The target is a DUF2237 domain-containing protein.

Target sequence: MTDSEDRNVEGDALEPCSTDPETGYLRDGNCRHLARDPGRHEVCAVLTDEFLSFSRAQGNDLVTPRPEMNFPGLEPGDRWCLCLPRWIEAKAAGVAPPVVLAATNESVLEAVDHETLREYAAD

Starting nanobody, numbered sequentially rather than by an antibody scheme: EVQLVESGGGLVQPGGSLRLSCAASGFLISLYWMSWVRQAPGKGLEWIGRIDHEGDAKYNPSLKSLVTISRDNSKNTLYLQMNSLRAEDTATYYCAREDLDEVTGTVYFSIWGQGTTVTVSS

Backbone model:
Amino acid sequence: MTDSEDRNVEGDALEPCSTDPETGYLRDGNCRHLARDPGRHEVCAVLTDEFLSFSRAQGNDLVTPRPEMNFPGLEPGDRWCLCLPRWIEAKAAGVAPPVVLAATNESVLEAVDHETLREYAAD
Amino acid sequence: EVQLVESGGGLVQPGGSLRLSCAASGFLISLYWMSWVRQAPGKGLEWIGRIDHEGDAKYNPSLKSLVTISRDNSKNTLYLQMNSLRAEDTATYYCAREDLDEVTGTVYFSIWGQGTTVTVSS
């Protein structure tokens, strides 16, 4: 896999999403597109309290610390490589968090058009 | 309203072939790993295989030569082609959606169909 060659939704080189917290399927800070990643951790989202509460209710608990997994729990304002289906689910419910386009993988465009993503752009 | 519905089961002679369908609603199968699993009478669940979001399939090695998994994204439908069927292939066949636990990275079957029964009778 050529992780350094991933492109963002703008057509440029994929930028890191976050190393604090360490995010991505590989926990290397990048929202990579990987065939072996069943979650498609491809959307760099700026987490909100509203999204975190919604996602927890949908069975995707990002808030509760899991010390055995070195997972301290996420807070509003954290950047996270969110699973694409979870972002789509949140959008359908009206609570999708803003996205960092430069750090969001171009593979997302297979399911969400660029114009829609721009409506949720952080910044 | 997320739902999986299997169809295509029935009675088939040994050596025969059968194609099962799994129609999905409420989500796009193209975004998920999708699996086929079967349960013979009185036995535990046996994983048959999965198709990933890129359309590539992996199979239980013991069944690899007998089955093919495919999908039609425009119909939001998953398929299982079975060939050279034997009496031991008699089972209820389920399709299932795989979800990821974000923190642990483990996959689990989050949504199951009700199953379709295949009987291979000599």
């Amino acid at each position: 896999m050529t992780d350094s060659e991933d492109r963002n939704v703008e057509g440029d080189a994929l930028e890191p999403c976050s190393t604090d917290p360490e995010t991505g399927y590989l926990r290397d800070g990048n929202c990579r597109h990987l065939a072996r990643d069943p979650g498609r951790h491809e959307v760099c989202a700026v987490l909100t309290d509203e999204f975190l509460s919604f996602s927890r209710a949908q069975g995707n608990d990002l808030v509760t610390p899991r010390p055995e997994m070195n997972f301290p729990g996420l807070e509003p304002g954290d950047r996270w490589c969110l699973c694409l289906p979870r972002w789509i689910e949140a959008k359908a419910a009206g609570v999708a968090p803003p996205v960092v386009l430069a750090a969001t993988n171009e593979s997302v465009l297979e399911a969400v058009d660029h114009e829609t993503l721009r409506e949720y752009a952080a910044d | 309203e997320v739902q999986l519905v299997e169809s295509g089961g029935g009675l088939v002679q040994p050596g025969g072939s059968l194609r099962l369908s799994c129609a999905a609603s409420g989500f796009l199968i193209s975004l998920y790993w999708m699996s086929w699993v079967r349960q013979a009478p009185g036995k535990g669940l046996e994983w048959i295989g999965r198709i990933d979001h890129e359309g590539d399939a992996k199979y239980n090695p013991s069944l690899k030569s007998l089955v093919t998994i495919s999908r039609d994204n425009s119909k939001n439908t998953l398929y299982l082609q079975m060939n050279s069927l034997r009496a031991e292939d008699t089972a209820t066949y389920y399709c299932a959606r795989e979800d990821l636990d974000e923190v642990t990275g483990t996959v689990y079957f989050s949504i199951w169909g009700q199953g379709t029964t295949v009987t291979v009778s000599s």

All structures and binding outcomes here were computed, not measured.

## Trial 1: W33F/H53T/L100I/T104S

In the starting binder, Trp33 lay against target Arg36 and Pro38, and His53 touched target Ala35 and Arg40 while hydrogen-bonding to the Asp37 backbone. Leu100 covered target Pro38 and Gly39, and Thr104 met target Met69. Replacing all four was predicted to be deleterious. Ile100 and Ser104 kept their partners, but Phe33 and Thr53 had no consistent contact, suggesting that the loss arose there.

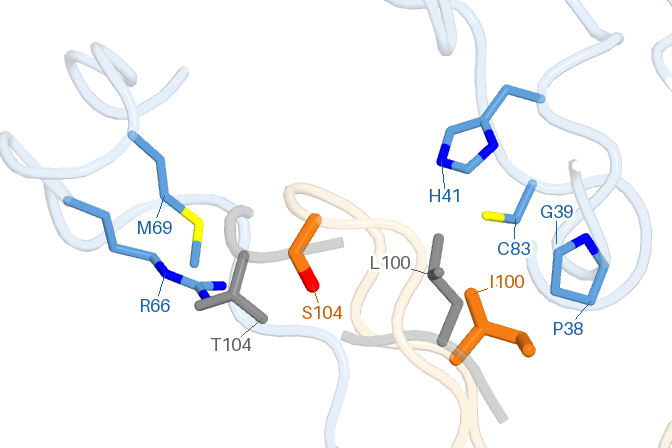
L100I and T104S near target Pro38, Gly39 and Met69, with old side chains gray, new ones orange and target residues blue. These views use one predicted model apiece and draw its polar contacts as dashes; only those that persist from model to model count as bonds in the text.

## Trial 2: Y32D/E54I/E102K/V103T

Tyr32 rested on target Pro85, and Glu54 hydrogen-bonded to target His33. In CDR3, Glu102 hydrogen-bonded to target His41 and Trp80, while Val103 sat among target Arg66, Met69 and Phe71. Computed binding went down sharply, and no reliable pose emerged. Lysine cannot accept hydrogen bonds as glutamate does, making E102K a suspect, though any of the four could be responsible.

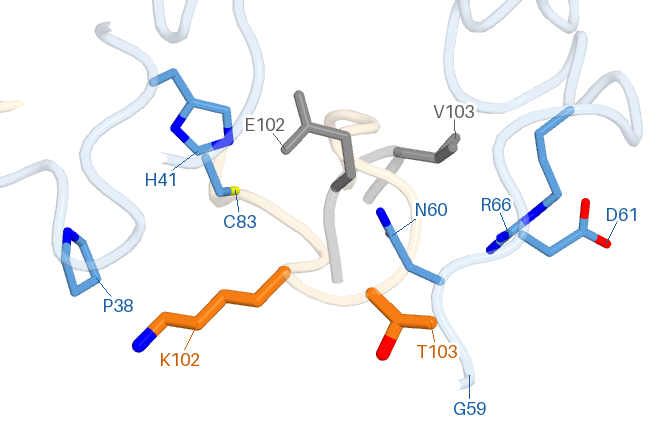
E102K and V103T near target His41, Asn60 and Arg66.

## Trial 3: L31E/H53L

Leu31 grazed a mostly nonpolar target patch including Leu84, Pro85 and Ile88, and His53 bonded to the target's Asp37 backbone. The variant was a much poorer predicted binder and could not be placed with confidence. A charge beside that patch, a lost hydrogen bond, or both may be to blame.

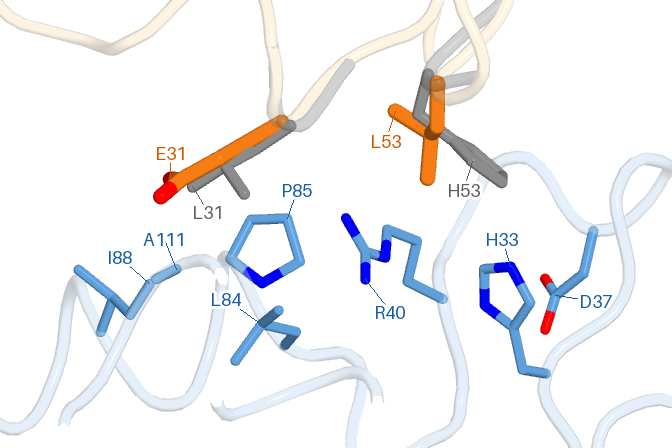
L31E and H53L, laid onto the starting pose, near target Asp37, Arg40, Leu84 and Pro85.

## Trial 4: W33F/H53T/E54D/D99N

Binder Trp33, His53 and Glu54 lined the target loop from His33 to Arg40, while Asp99 brushed target Arg86. These changes were predicted to be very harmful. No dependable pose was available to explain why, although the W33F/H53T pair was shared with trial 1.

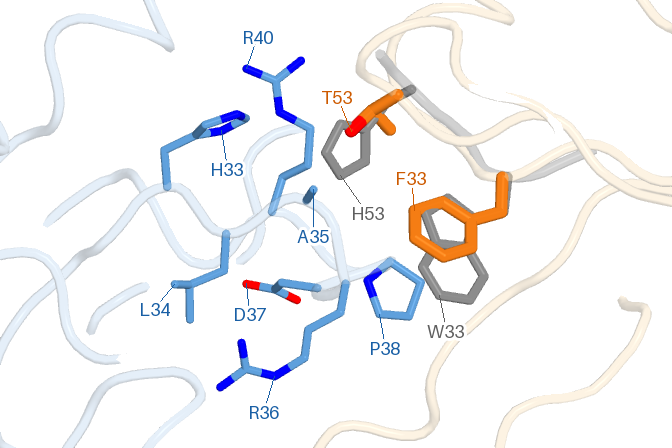
W33F and H53T beside target Ala35, Arg36, Asp37 and Pro38.

## Trial 5: S30F/W33F/D52N/L100I

Ser30 just reached target Arg40, Asp52 had no regular partner, and Trp33 and Leu100 both touched target Pro38. This set was predicted to be beneficial and became the current lead. Phe30 met target Glu110, Phe33 spanned target Arg36 to Pro38, Asn52 grazed target Ala35, and Ile100 stayed on Pro38. Binder Leu31 also settled against target Leu84. Broader CDR1 packing may explain the gain, but no change can be credited alone.

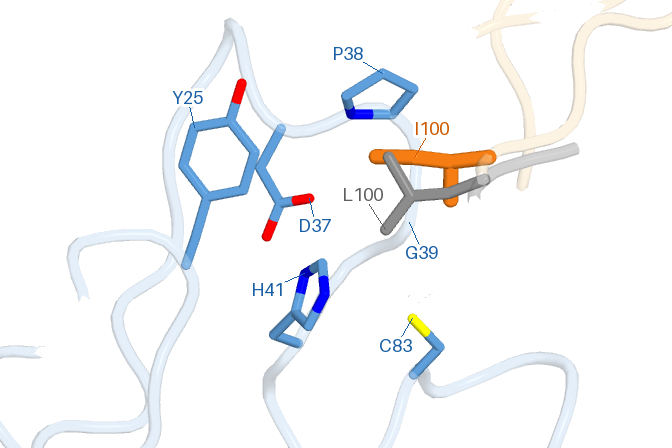
L100I near target Tyr25, Pro38, Gly39 and His41.

## Trial 6: G105L

Gly105, in CDR3, had no lasting contact with the target. With leucine there, computed binding went up, and this variant became the current lead. Leu105 lay against target Arg27, which now formed a salt bridge with binder Glu102. Ile100 gained target Tyr25 and His41, although Glu102 lost target Asn60. Leucine can cover the hydrocarbon stem of an arginine, and may thereby have positioned its charged tip for pairing.

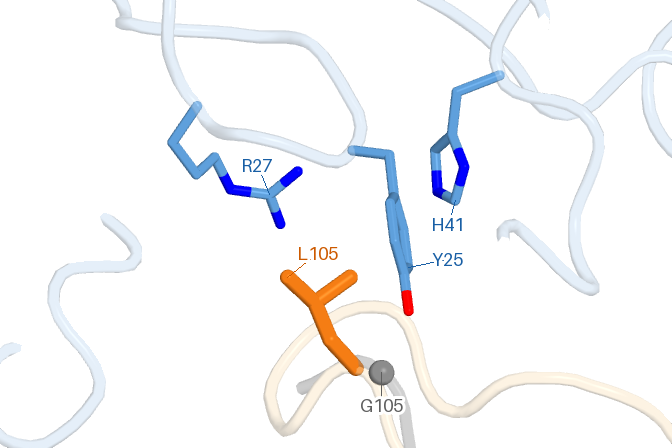
G105L beside target Tyr25, Arg27 and His41.

## Trial 7: T104S

Thr104 touched target Met69. Removing its methyl group was predicted to be neutral, and the change was not kept. Serine still reached Met69, so the methyl appeared dispensable.

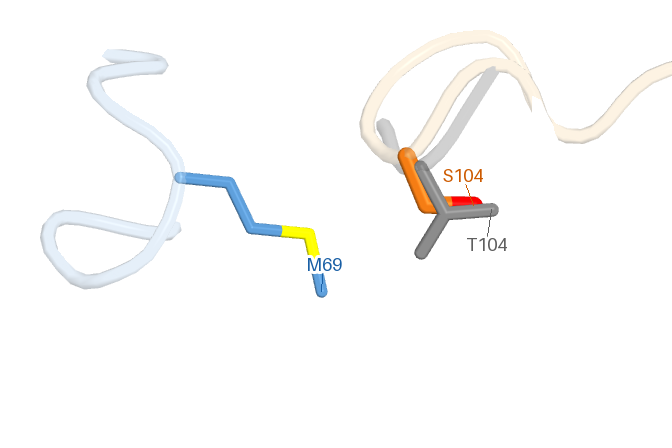
T104S beside target Met69.

## Trial 8: Y32W/L105W

Tyr32 sat on target Pro85, and Leu105 on target Arg27. Two tryptophans made a far poorer predicted binder. Both kept those partners, Trp105 added target Tyr25, and Asp99 gained a salt bridge to target Arg86. However, Glu102 lost its bridge to Arg27, Ile100 left Tyr25, and Val107 left target Pro38. The extra bulk probably disturbed CDR3 more than the new contacts could repay.

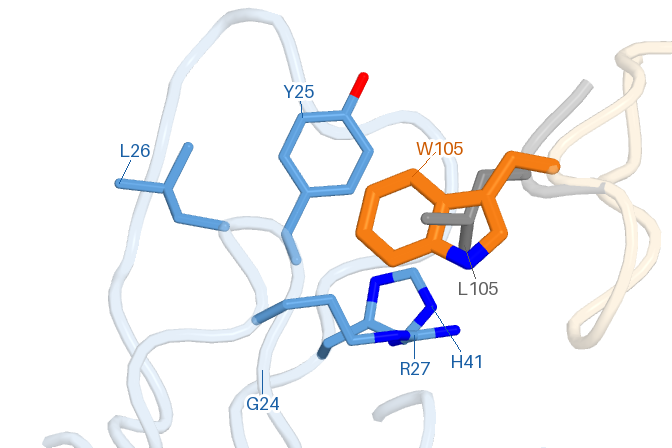
L105W near target Tyr25, Arg27 and His41.

## Trial 9: H53T

His53 contacted target Ala35 and Arg40 and bonded to the Asp37 backbone. Threonine was predicted to be harmless but was not adopted. It retained only Arg40, so the hydrogen bond seemed unnecessary in this lead. The losses in trials 1 and 4 may therefore have depended on the accompanying changes or the different background.

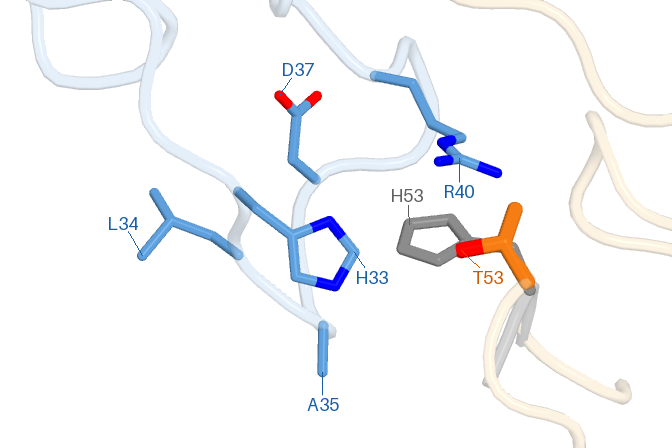
H53T near target Ala35, Asp37 and Arg40.

## Trial 10: F30M/E54V

In the current lead, Phe30 leaned on target Ala111, while Glu54 bonded to target His33 and touched Ala35. Computed binding held steady, and the lead stayed. Met30 met target Glu110, and Val54 only skimmed His33 and Ala35. Either the glutamate's bond mattered little or the changes offset each other.

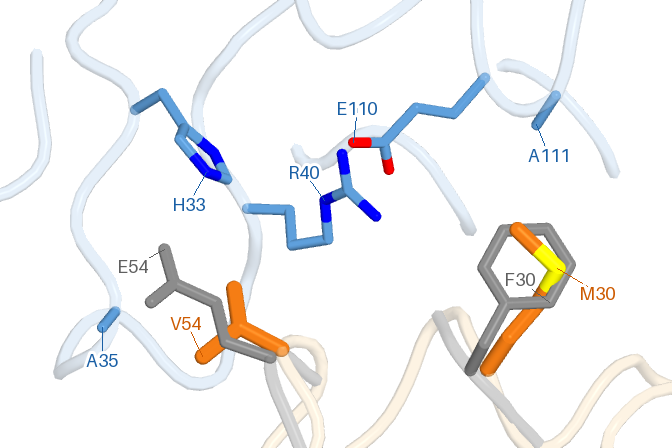
F30M and E54V near target His33, Ala35, Glu110 and Ala111.

## Trial 11: T106K

Thr106 lay in CDR3 without a steady target partner. Lysine was predicted to be neutral and was not carried forward. It found no partner either, which probably explains why its size and charge were tolerated.

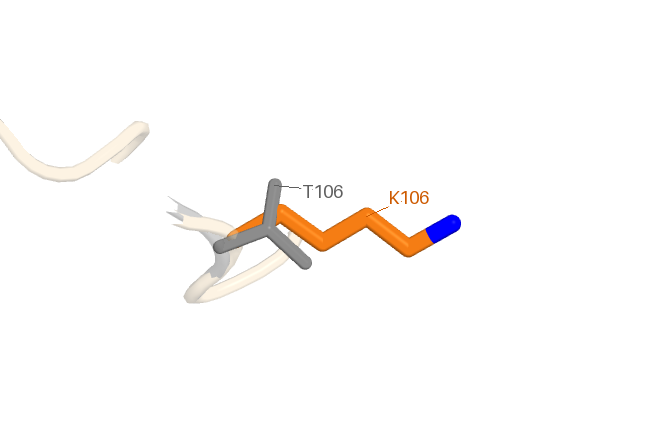
T106K, with no target residue close enough to draw.

## Trial 12: F33I/H53Q/E54Y/E102Y

Binder Phe33, His53 and Glu54 held the target loop around Ala35, while Glu102 engaged target Arg27, His41 and Trp80. The combination was predicted to be strongly deleterious, leaving no trustworthy pose. A bulky, uncharged tyrosine at 102 could not preserve the salt bridge, but the other changes may also have contributed.

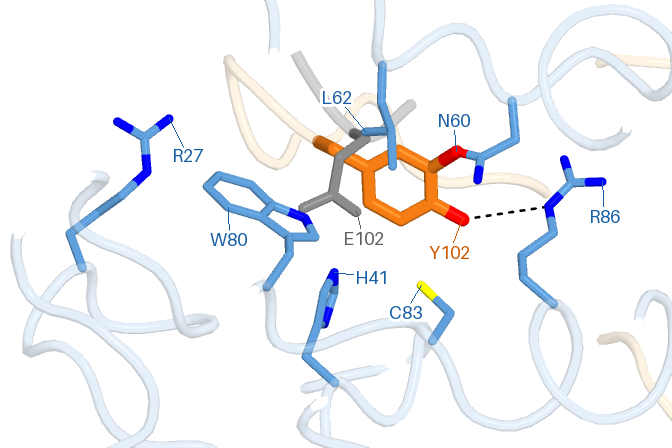
E102Y among target Arg27, His41, Leu62 and Trp80.

## Trial 13: Y32L/V103E

Tyr32 covered target Pro85, and Val103 nestled against target Arg66, Met69 and Phe71. Computed binding went down steeply. Leu32 kept Pro85, whereas Glu103 lost Met69 and came close to target Asp61. Repulsion between the two acids at a largely nonpolar contact is a likely cause, despite the nearby arginine.

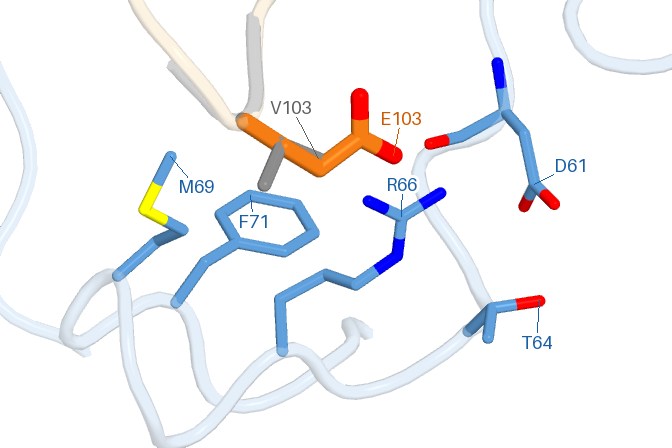
V103E near target Asp61, Arg66, Met69 and Phe71.

## Trial 14: F33L/E54M

Phe33 stretched across target Arg36, Asp37 and Pro38, and Glu54 bonded to target His33. This pair was predicted to be very harmful. Leu33 reached only Pro38, and Met54 only target Ala35. Since trial 10 tolerated losing Glu54, suspicion falls on removing the flat ring at binder position 33, though methionine may have had its own cost.

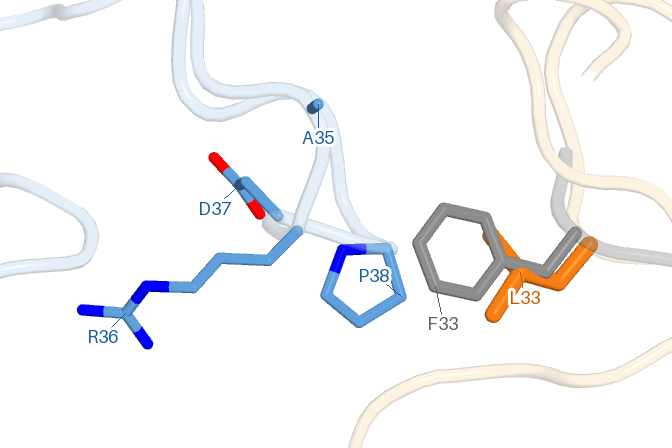
F33L against target Arg36, Asp37 and Pro38.

## Trial 15: V103L

Val103 fitted against target Arg66, Met69 and Phe71. Leucine gave a poorer predicted binder. It kept those partners, but binder Leu105 came away from target Arg27. The longer side chain may have shifted the loop, suggesting that shape matters here as well as hydrophobicity.

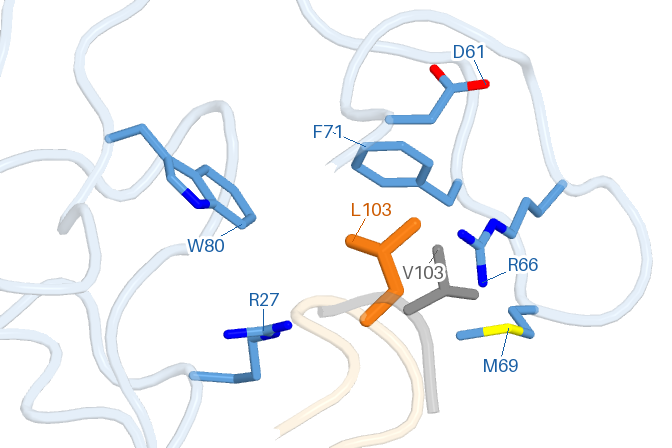
V103L near target Arg27, Arg66, Met69 and Phe71.

## Trial 16: E54V/V107T

Glu54 contacted target His33 and Ala35, and Val107 rested on target Pro38. The pair was predicted to be helpful and entered the current lead. Val54 pressed against Ala35, Thr107 kept Pro38, and Ile100 regained target Gly39. E54V had brought no gain alongside F30M, so V107T may have helped seat CDR3, but neither change was tested alone.

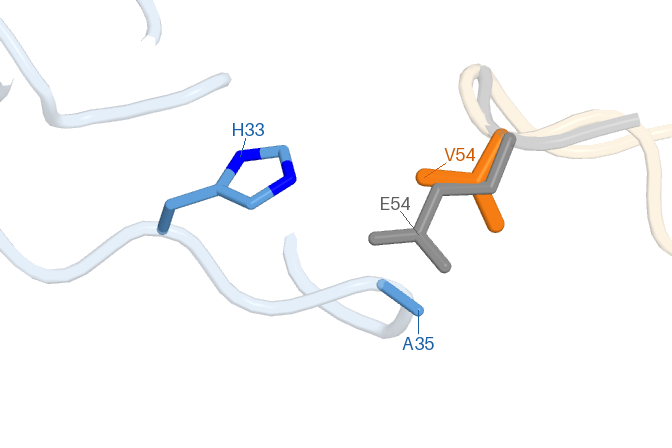
E54V beside target His33 and Ala35.

## Trial 17: V54F/Y108L

Val54 touched target Ala35, while Tyr108 lightly brushed target Gly59 and Arg86. Computed binding went down. Phe54 spread over target His33, Leu34 and Ala35, and Leu108 made no consistent contact. The contacts do not clearly explain the loss.

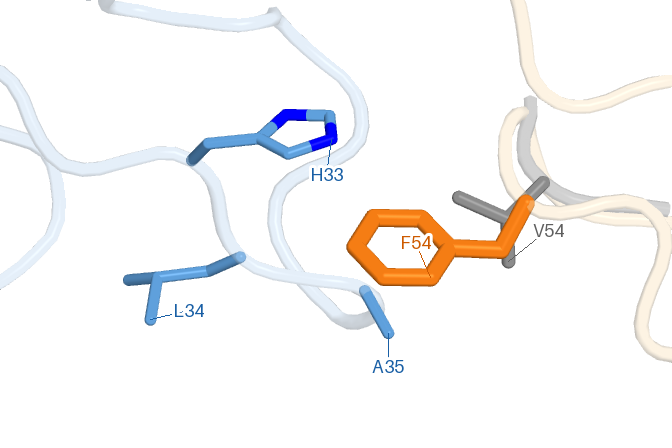
V54F beside target His33, Leu34 and Ala35.

## The resulting design

The best design came from trial 16 and carried S30F/W33F/D52N/E54V/L100I/G105L/V107T. It was a far better predicted binder than the start, with a confidently modelled interface.

Final sequence: EVQLVESGGGLVQPGGSLRLSCAASGFLIFLYFMSWVRQAPGKGLEWIGRINHVGDAKYNPSLKSLVTISRDNSKNTLYLQMNSLRAEDTATYYCAREDIDEVTLTTYFSIWGQGTTVTVSS

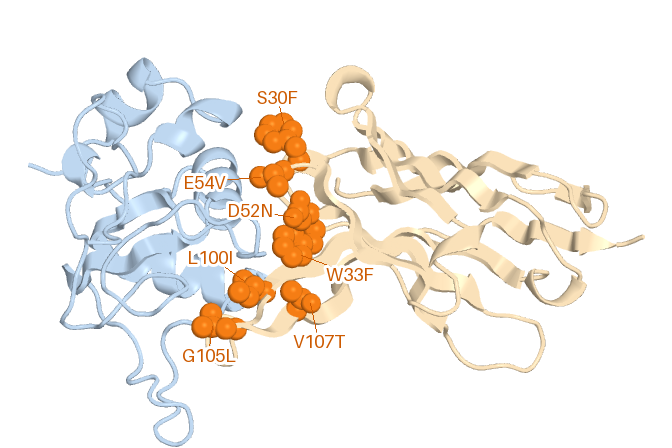
The final complex, with the target pale blue, the binder pale orange and side chains that differ from the start as orange spheres.

The predictions favor a CDR3 with an acid surrounded by closely fitting aliphatic residues. Glu102 engaged target Arg27, His41 and Trp80, although it was only ever replaced alongside other changes. Single changes support leucine at 105, against target Arg27, and compact valine at 103, against target Arg66, Met69 and Phe71.

Around target Pro38, the favored combination was an aromatic ring at binder position 33, Ile100 and Thr107. Binder Phe30, Leu31 and Tyr32 supplied hydrophobic cover for the target helices at Leu84, Pro85, Glu110 and Ala111. In CDR2, Asn52 and His53 bonded to the target backbone, though threonine could replace His53, and valine sufficed at 54. Positions 104 and 106 tolerated the single changes tried.

The predictions argue against acid or extra length at 103. Less certainly, because the changes came in groups, they also disfavor acids at 31 or 32, replacing Glu102, losing the ring at 33, and tryptophans at 32 and 105.